Interviewer: The target is a Streptomyces protein containing a TetR family transcriptional regulator C-terminal domain, and the binder is an 87-residue minibinder.

Target sequence: MTRGSWPASSCPQTNERVRQALRRIEGSLTECVQAAQRHGDLEPEAYTSEISQLLMAVNRGMEVMAKAGLDAAALERVADQAFEGLPLTARARSQRTPRPVVSDAP

Starting binder: MSSSSSLSRIEILRVFIVLTNLFRFDEFEEVKESLLRILEDFYSESDDEDEREIFERAIDRLKGLSDRREYIIDFMDDFLTELAEAD

In silico complex, binder last:
């Protein structure tokens, strides 16, 4: 079983719809980053468009790494590193205790 | 802390980026289960009434959702949009 790709339905139109839905979530990243800044999680001087583009690139890179054989726990660590580098406010840094999504890492 | 001391939007976003990528590992039931667990944790941790209503509706909707990848992805997009607009 190939873990670096979407599990097949046998229908190409279904796979295309899943791809389009993932692209919609990338569009929502911009809204979410802007909301995070309004909420006080990101420095007010931060360029949300640049952060959104960075997170879109990270999301696409995670796809490539999954196809290359990185497991789910390693992908979560990639995301953790990307988010640690964001220009977070002091309040957001004091609150940051990342909740593991991949619960069976060992 | 004040009642406006709500959950970090950056942590919610990180969780959702990771969840989106877990679909690549052919694990629909695990993604839905993880999403339910995390939303319930967010609900219990939030002191913000508006956030809690969003999380509660999301949990109820997710429990009734078919375990189709496209439906869960659409749900996640709808949830992120609703949360962003609530601010």
């Amino acid at each position: 079983m190939t873990r670096g790709s979407w599990p097949a339905s046998s229908c190409p139109q279904t796979n295309e719809r899943v791809r389009q839905a993932l692209r919609r979530i990338e569009g929502s990243l911009t809204e979410c980053v802007q909301a995070a800044q309004r909420h006080g999680d990101l420095e007010p001087e931060a360029y949300t468009s640049e952060i959104s583009q960075l997170l879109m690139a990270v999301n696409r890179g995670m796809e490539v790494m999954a196809k290359a054989g990185l497991d789910a726990a390693a992908l979560e660590r990639v995301a953790d590193q990307a988010f640690e580098g964001l220009p977070l406010t002091a309040r957001a840094r004091s609150q940051r205790t990342p909740r593991p999504v991949v619960s069976d890492a060992p | 802390m004040s009642s406006s001391s709500s959950l970090s939007r950056i942590e919610i976003l990180r969780v959702f980026i990771v969840l989106t990528n877990l679909f690549r590992f052919d694990e629909f039931e695990e993604v839905k289960e993880s999403l339910l667990r995390i939303l319930e944790d967010f609900y219990s941790e939030s002191d913000d009434e508006d956030e809690r209503e969003i999380f509660e509706r999301a949990i109820d909707r997710l429990k009734g959702l078919s375990d189709r990848r496209e439906y869960i992805i659409d749900f996640m997009d709808d949830f992120l949009t609703e949360l962003a607009e609530a601010d």

Where do they meet?

Designer: The binder's first and fourth helices lie against a helical face of the target that includes Ile25, Cys32 and Phe83. Its first and second helices meet a target loop around Arg99 and Val101. Every structure and binding outcome here is computed, not measured.

Interviewer: Take F42L/E70S. Binder Phe42 and Glu70 only graze target Arg99 and Arg17, respectively. How does the pair look for binding?

Designer: Very poor; predicted binding deteriorates sharply. Leu42 rests against Arg99 and Ser70 still grazes Arg17, but binder Ile38 loses Arg99 and binder Ser6 loses its hydrogen bond to target His39. These small changes hardly explain such a drop.

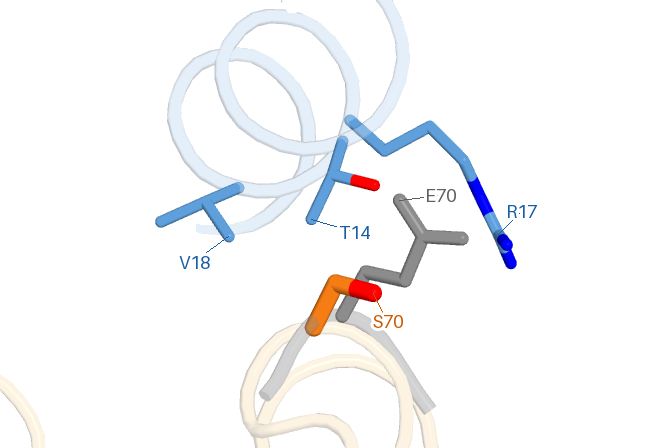
E70S near target Thr14, Arg17 and Val18, with the old side chain gray, the new one orange and target residues blue. Dashes in these pictures mark polar contacts in a single prediction; a bond that most other predictions lack is treated as absent in the text.

Interviewer: Binder Val15 sits against target Val101, and binder Met76 brushes target Ile25. If the binder carried V15T/M76F, would its binding get stronger?

Designer: No, it is predicted to weaken instead. Both positions keep their partners, while contacts elsewhere come and go. Threonine's hydroxyl may suit the nonpolar Val101 poorly, though the bulkier Phe76 could also be responsible.

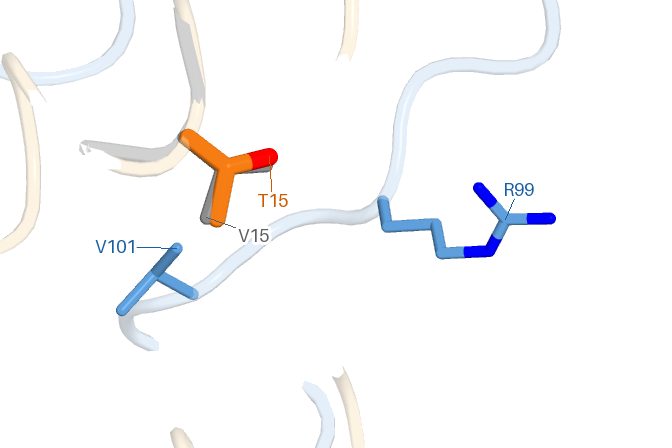
V15T with target Arg99 and Val101.

Interviewer: Binder Leu7, in a loop, skims target His39, and Arg69, in the fourth helix, leans on target Val18. Would you expect L7V/R69F to loosen the hold?

Designer: No, the prediction is that it tightens, so this becomes the best design so far. Val7 still skims His39, while Phe69 covers target Arg17, Val18 and Ala21. A ring plausibly suits this patch better than a positive charge near Arg17, although the two edits aren't separated.

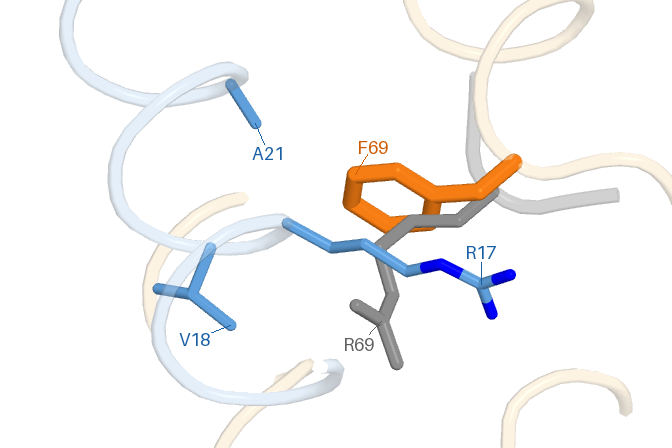
R69F with target Arg17, Val18 and Ala21, the old binder laid onto the new pose.

Interviewer: Binder Phe25 nestles among target Ala66, Asp71, Ala72 and Leu75, and Phe42 now lies against target Arg99. How does F25Y/F42I stack up against the best design so far?

Designer: Far behind it in predicted binding. Tyr25 hydrogen-bonds to the backbone of target Leu70 but gives up Asp71 and Ala72. Ile42 makes no lasting contact, and binder Glu11 loses its salt bridge to Arg99. Both replacements for Phe42 appear in much weaker variants, so its ring may matter.

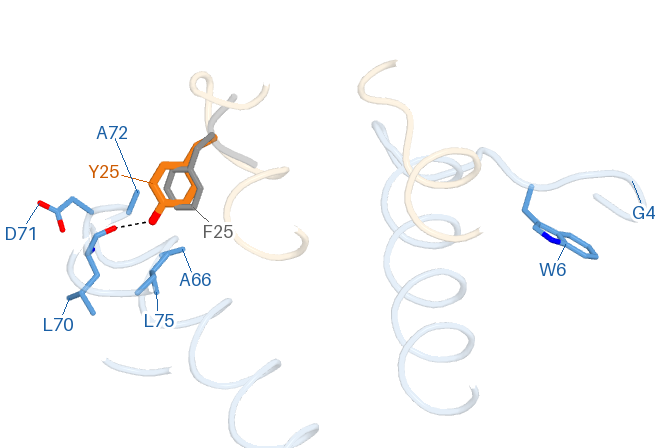
F25Y with target Ala66, Leu70, Asp71, Ala72 and Leu75.

Interviewer: Binder Arg24 hydrogen-bonds to target Asn15, touches Val18 and pairs with Glu63, close to the positive Lys67. With Phe25 starting in the same pocket, does the binder bind better with R24K/F25Y?

Designer: No, worse in the prediction. Lys24 keeps the salt bridge and meets target Trp6 but loses Asn15 and Val18. Tyr25 retains only Ala66. Tyrosine sheds contacts in both variants, suggesting its hydroxyl fits awkwardly here.

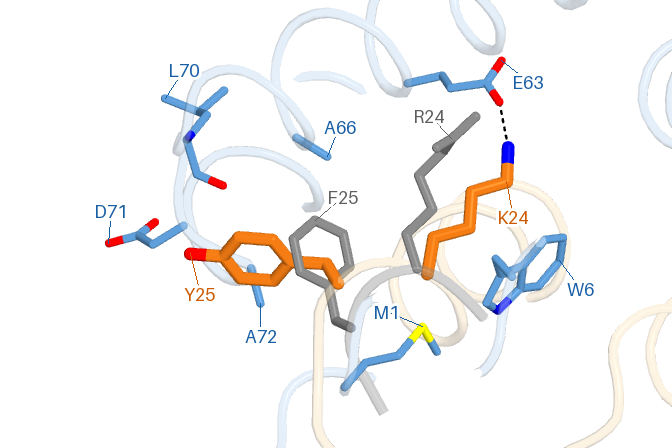
R24K/F25Y with target Trp6, Glu63, Ala66, Asp71 and Ala72.

Interviewer: Binder Glu27, in a loop, has no stable partner, while Leu80, in the fourth helix, sits on target Cys32. How does E27F/L80H look?

Designer: Very poor; expected binding falls steeply, and the binder can't be placed reliably. Polar histidine may disrupt the greasy contact with Cys32, but that is a guess without a trustworthy structure.

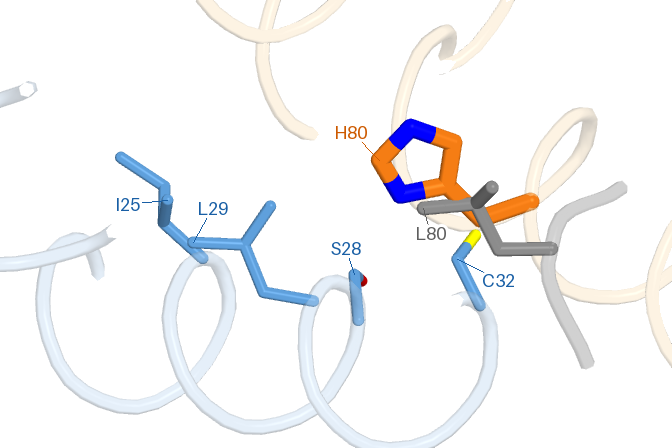
L80H with target Ile25, Ser28, Leu29 and Cys32.

Interviewer: Binder Ile10 is surrounded by target Ala36, Leu42, Phe83, Leu86 and Leu88. Binder Ala84 touches target Glu31 and makes a backbone hydrogen bond with Arg38. Would I10R/A84Y strengthen binding?

Designer: No, it is predicted to weaken greatly, with no dependable binding arrangement. Burying arginine's charge in that hydrophobic pocket is probably costly, and tyrosine may crowd alanine's spot.

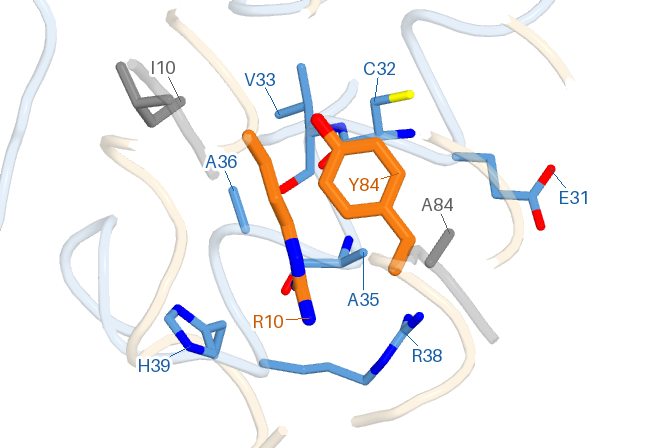
I10R/A84Y with target Glu31, Cys32, Ala36 and Arg38, the variant laid onto the earlier design's pose.

Interviewer: Binder Met1 makes no regular contact, and Asp26, in the loop after the first helix, just reaches target Trp6. Would you expect M1P/D26L to loosen the hold?

Designer: No, the modelled hold tightens, and these edits join L7V/R69F in the best design so far. Pro1 remains free of the target. Leu26 touches target Val102 and forms a backbone hydrogen bond with Trp6, while binder Leu22 gains target Leu75. Swapping a charge for a nonpolar side chain beside Val102 seems the likelier cause, though it isn't tested alone.

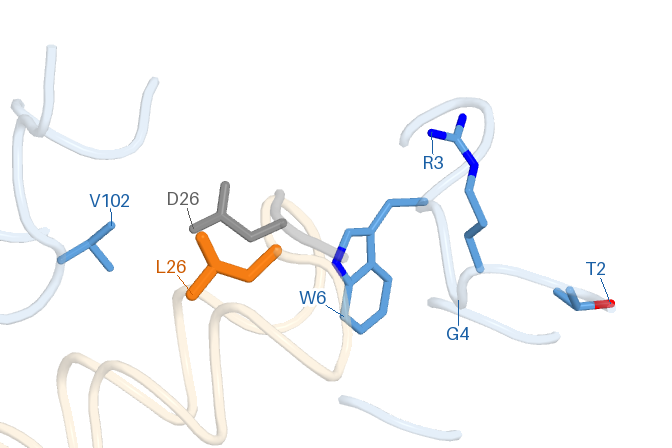
D26L with target Arg3, Gly4, Trp6 and Val102.

Interviewer: Binder Thr20 fits against target Ala21, Leu22 and Ile25, and Glu27 now brushes target Arg3, Gly4 and Trp6. How does T20A/E27P compare with the best design so far?

Designer: Behind it, as computed. Ala20 scarcely reaches Leu22 and Ile25, Pro27 meets target Thr2, and binder Leu26 loses Val102. Alanine probably leaves a gap, and proline may reshape the loop.

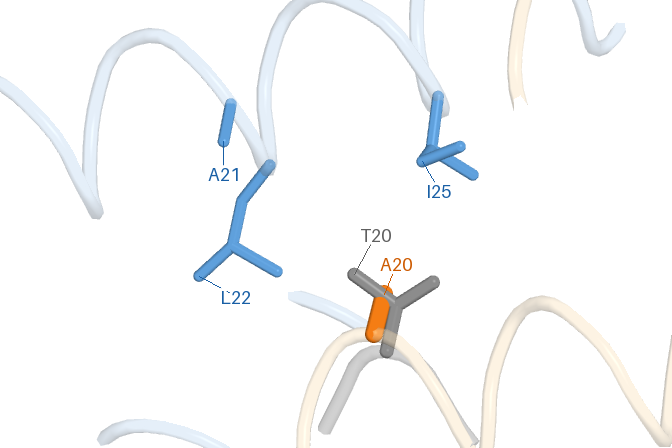
T20A with target Ala21, Leu22 and Ile25.

Interviewer: In the first helix, binder Arg9 touches target Ala36 and hydrogen-bonds with His39 and, through backbone, Asp41. Binder Arg14 forms salt bridges with target Glu76 and Asp80, lies on Phe83 and bonds to Arg99's backbone, despite nearby positive charges. Does R9A/R14K bind better?

Designer: No, far worse by prediction, and the binder's position becomes uncertain. Alanine lacks arginine's reach, and lysine, though still positive, probably can't serve so many partners at once.

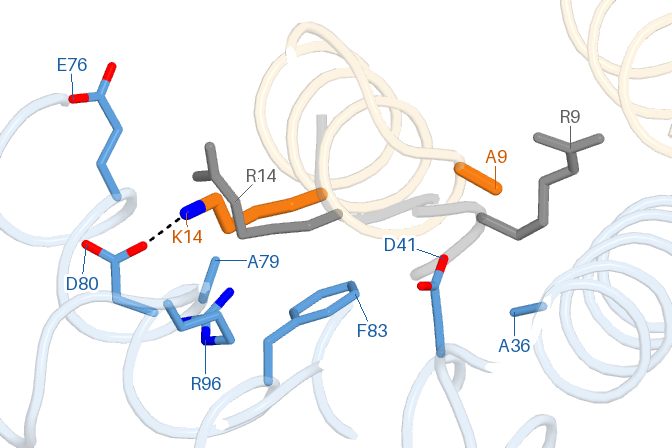
R9A/R14K with target Ala36, Asp41, Glu76, Asp80 and Phe83.

Interviewer: Binder Leu13 tucks against target Leu29, Cys32 and Phe83. Binder Arg37, in the second helix, hydrogen-bonds to the backbone of target Pro100 and Val101. How does L13Q/R37A look?

Designer: Very poor; predicted binding collapses and no credible pose emerges. Glutamine brings a polar amide to a hydrophobic patch, and alanine can't make arginine's side-chain bonds. Either could account for it.

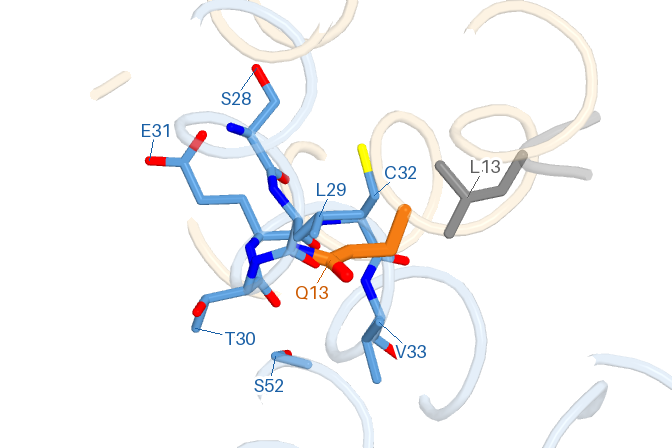
L13Q with target Leu29, Cys32 and Val33, the variant laid onto the earlier design's pose.

Interviewer: Binder Ile73, in the fourth helix, rests on target Ala21 and Arg24, while Glu27 brushes the target's N-terminal loop. Would E27I/I73N make binding stronger?

Designer: No, it should weaken markedly, according to the prediction. Neither new residue holds a contact, and the binder shifts. Losing isoleucine's nonpolar bulk at position 73 may unseat that helix.

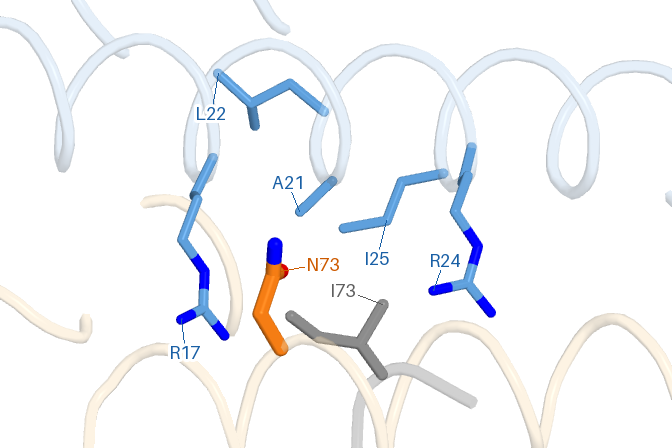
I73N with target Arg17, Ala21, Arg24 and Ile25.

Interviewer: Binder Asp77 lies against target Arg24, forming a salt bridge, and hydrogen-bonds to Ser28. Binder Arg9 holds target Ala36, His39 and Asp41. Would you expect R9V/D77W to loosen the hold?

Designer: Yes, the computed hold loosens a great deal. Val9 keeps its neighbours but loses the His39 hydrogen bond. Trp77 touches target Ile25 and Ser28 without either of aspartate's polar bonds. Added bulk apparently can't replace those matched interactions.

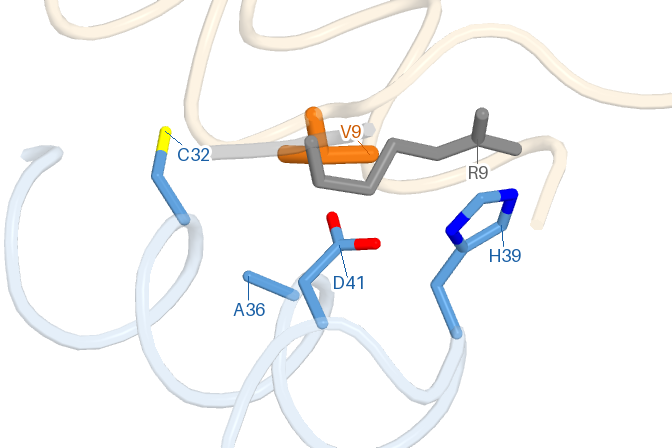
R9V with target Cys32, Ala36, His39 and Asp41.

Interviewer: Binder Ser8, just before the first helix, lightly touches target Asp41, Ala92 and Gln95. Binder Leu19 lies on target Val101. Where does S8D/L19F stand against the best design so far?

Designer: Behind it in predicted binding. Asp8 gains a salt bridge with target Arg96 and a bond to Thr97's backbone, and Phe19 keeps Val101. But binder Glu11 switches from Arg99 to Arg96, and binder Ile10 loses target Leu86. The new bonds may come at the cost of a better loop arrangement.

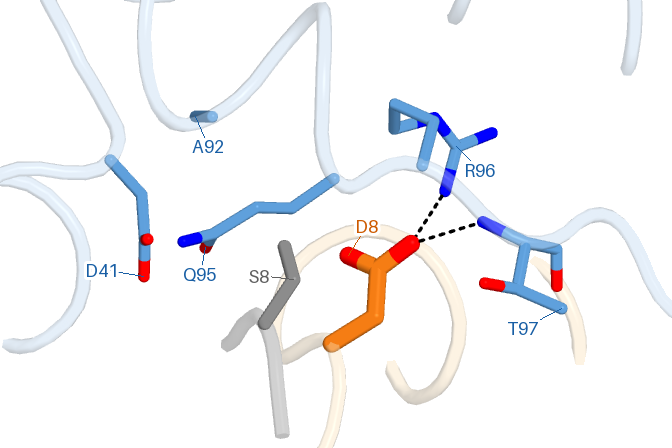
S8D with target Asp41, Gln95, Arg96 and Thr97.

Interviewer: Binder Phe69 now touches target Trp6 and Arg17, and Leu13 fills the patch at target Leu29, Cys32 and Phe83. Does L13A/F69V bind better?

Designer: No, the prediction is much worse. Ala13 keeps only Phe83, and Val69 trades Arg17 for target Pro7. Both side chains shrink, probably leaving space poorly filled.

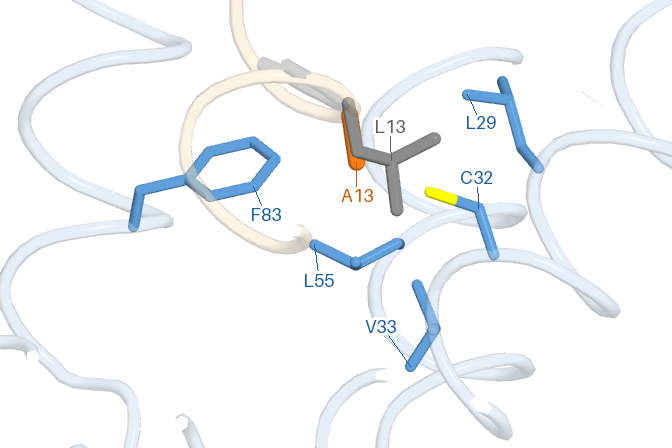
L13A with target Leu29, Cys32 and Phe83.

Interviewer: Starting again from Leu13 in that patch, with binder Ile38 against target Val101 from the second helix, how does L13F/I38R look?

Designer: Poor; modelled binding deteriorates. Phe13 keeps leucine's partners and adds target Ile25. Arg38, however, leaves Val101 and sits near target Arg99, while binder Ser34 and Arg37 each lose a bond to that loop. Repulsion is a plausible cause, so phenylalanine's own effect remains unclear.

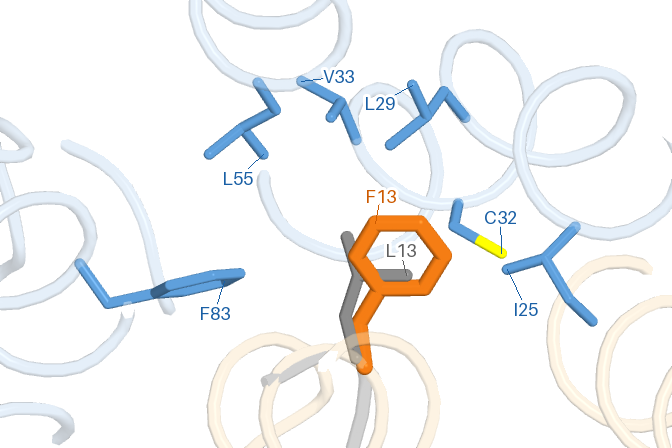
L13F with target Ile25, Leu29, Cys32 and Phe83.

Interviewer: Binder Glu27 makes only glancing contacts, and Asp77 bonds to target Arg24 and Ser28. If the binder carried E27P/D77A, would binding strengthen?

Designer: No, it is expected to weaken. Pro27 meets target Ser5 and Trp6. Ala77 still touches Arg24 but forms neither polar bond. As with tryptophan, losing the carboxylate probably hurts, though proline may contribute.

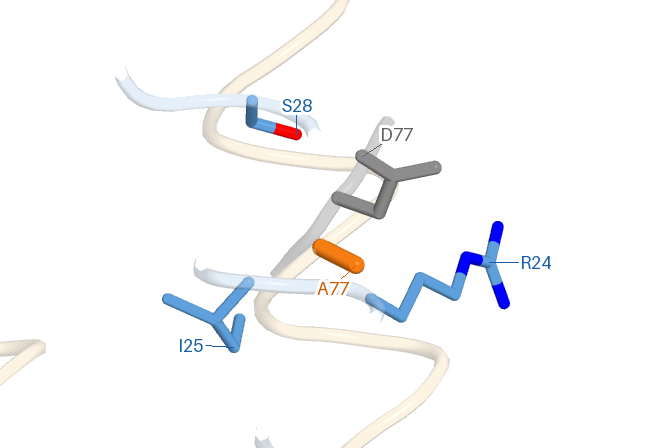
D77A with target Arg24, Ile25 and Ser28.

Interviewer: Binder Arg14 bridges target Glu76 and Asp80, and Glu27 skims the target's N-terminal loop. Would you expect R14Y/E27L to loosen the hold?

Designer: Yes, the predicted hold loosens severely. Tyr14 lies against target Ala79, Asp80 and Phe83, but both salt bridges and the bond to Arg99 vanish. Leu27 only grazes target Arg3. Together with the lysine variant, this suggests the acidic pair favors arginine specifically.

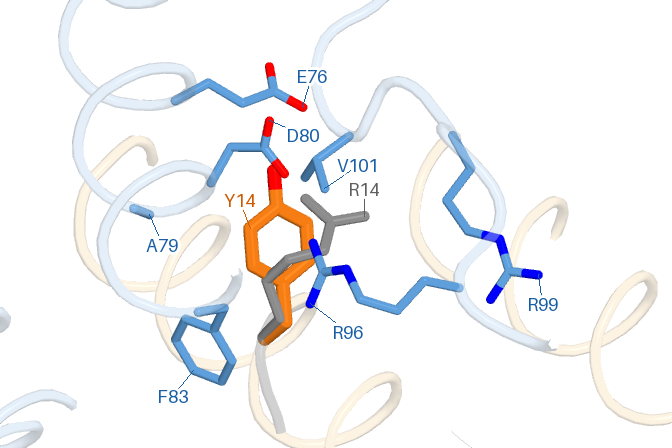
R14Y with target Glu76, Ala79, Asp80, Phe83 and Arg99.

Interviewer: Binder Ile38 touches target Val101, and binder Asp41 hardly reaches target Arg99. How does I38T/D41E stack up against the best design so far?

Designer: Behind it, as modelled. The longer Glu41 forms a salt bridge with Arg99, but Thr38 loses Val101 and binder Arg37 loses target Pro100. Both replacements for Ile38 give up Val101, so that nonpolar contact may help steady the loop.

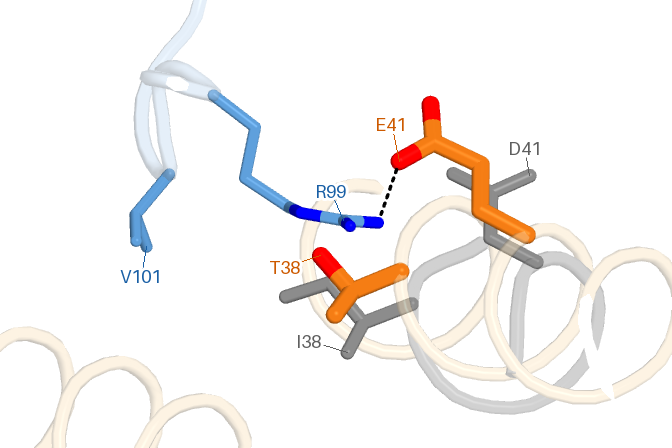
I38T/D41E with target Arg99 and Val101.

Interviewer: Which design comes out best overall?

Designer: The one carrying M1P/L7V/D26L/R69F. Its predicted binding is far better than the starting binder's, and its interface is modelled with confidence.

Final binder: PSSSSSVSRIEILRVFIVLTNLFRFLEFEEVKESLLRILEDFYSESDDEDEREIFERAIDRLKGLSDRFEYIIDFMDDFLTELAEAD

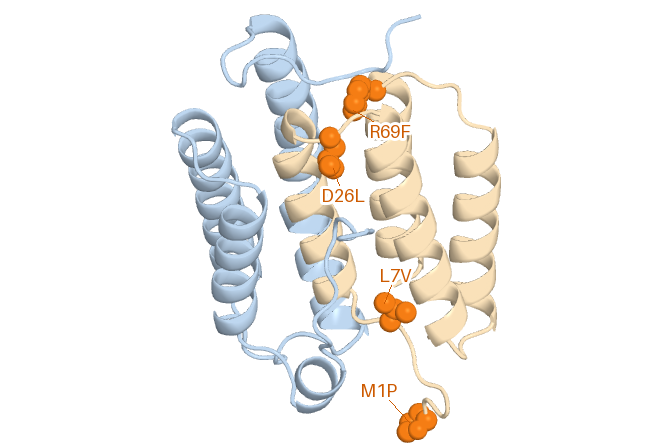
The whole final complex, target pale blue and binder pale orange, with side chains that differ from the start as orange spheres.

Interviewer: What does this target want from a binder?

Designer: Because the edits come in pairs, each position's role is an inference. The predictions favor a well-filled nonpolar core: binder Ile10 and Leu13 around target Phe83, with Thr20, Ile73 and Leu80 along the target helix running from Ala21 to Cys32. They favor binder Phe25 beside target Leu75, Phe69 by target Arg17, and Leu26, Ile38 and Phe42 against the target's Arg99 to Val102 loop.

Around that core, they favor matched polar groups: binder Arg14 for target Glu76 and Asp80, Asp77 for target Arg24 and Ser28, Arg9 for target His39, and Arg37 for the loop's backbone. They disfavor burying polar groups in the core, shrinking its side chains, adding positive charge at binder position 38, and gaining a salt bridge at the expense of established contacts.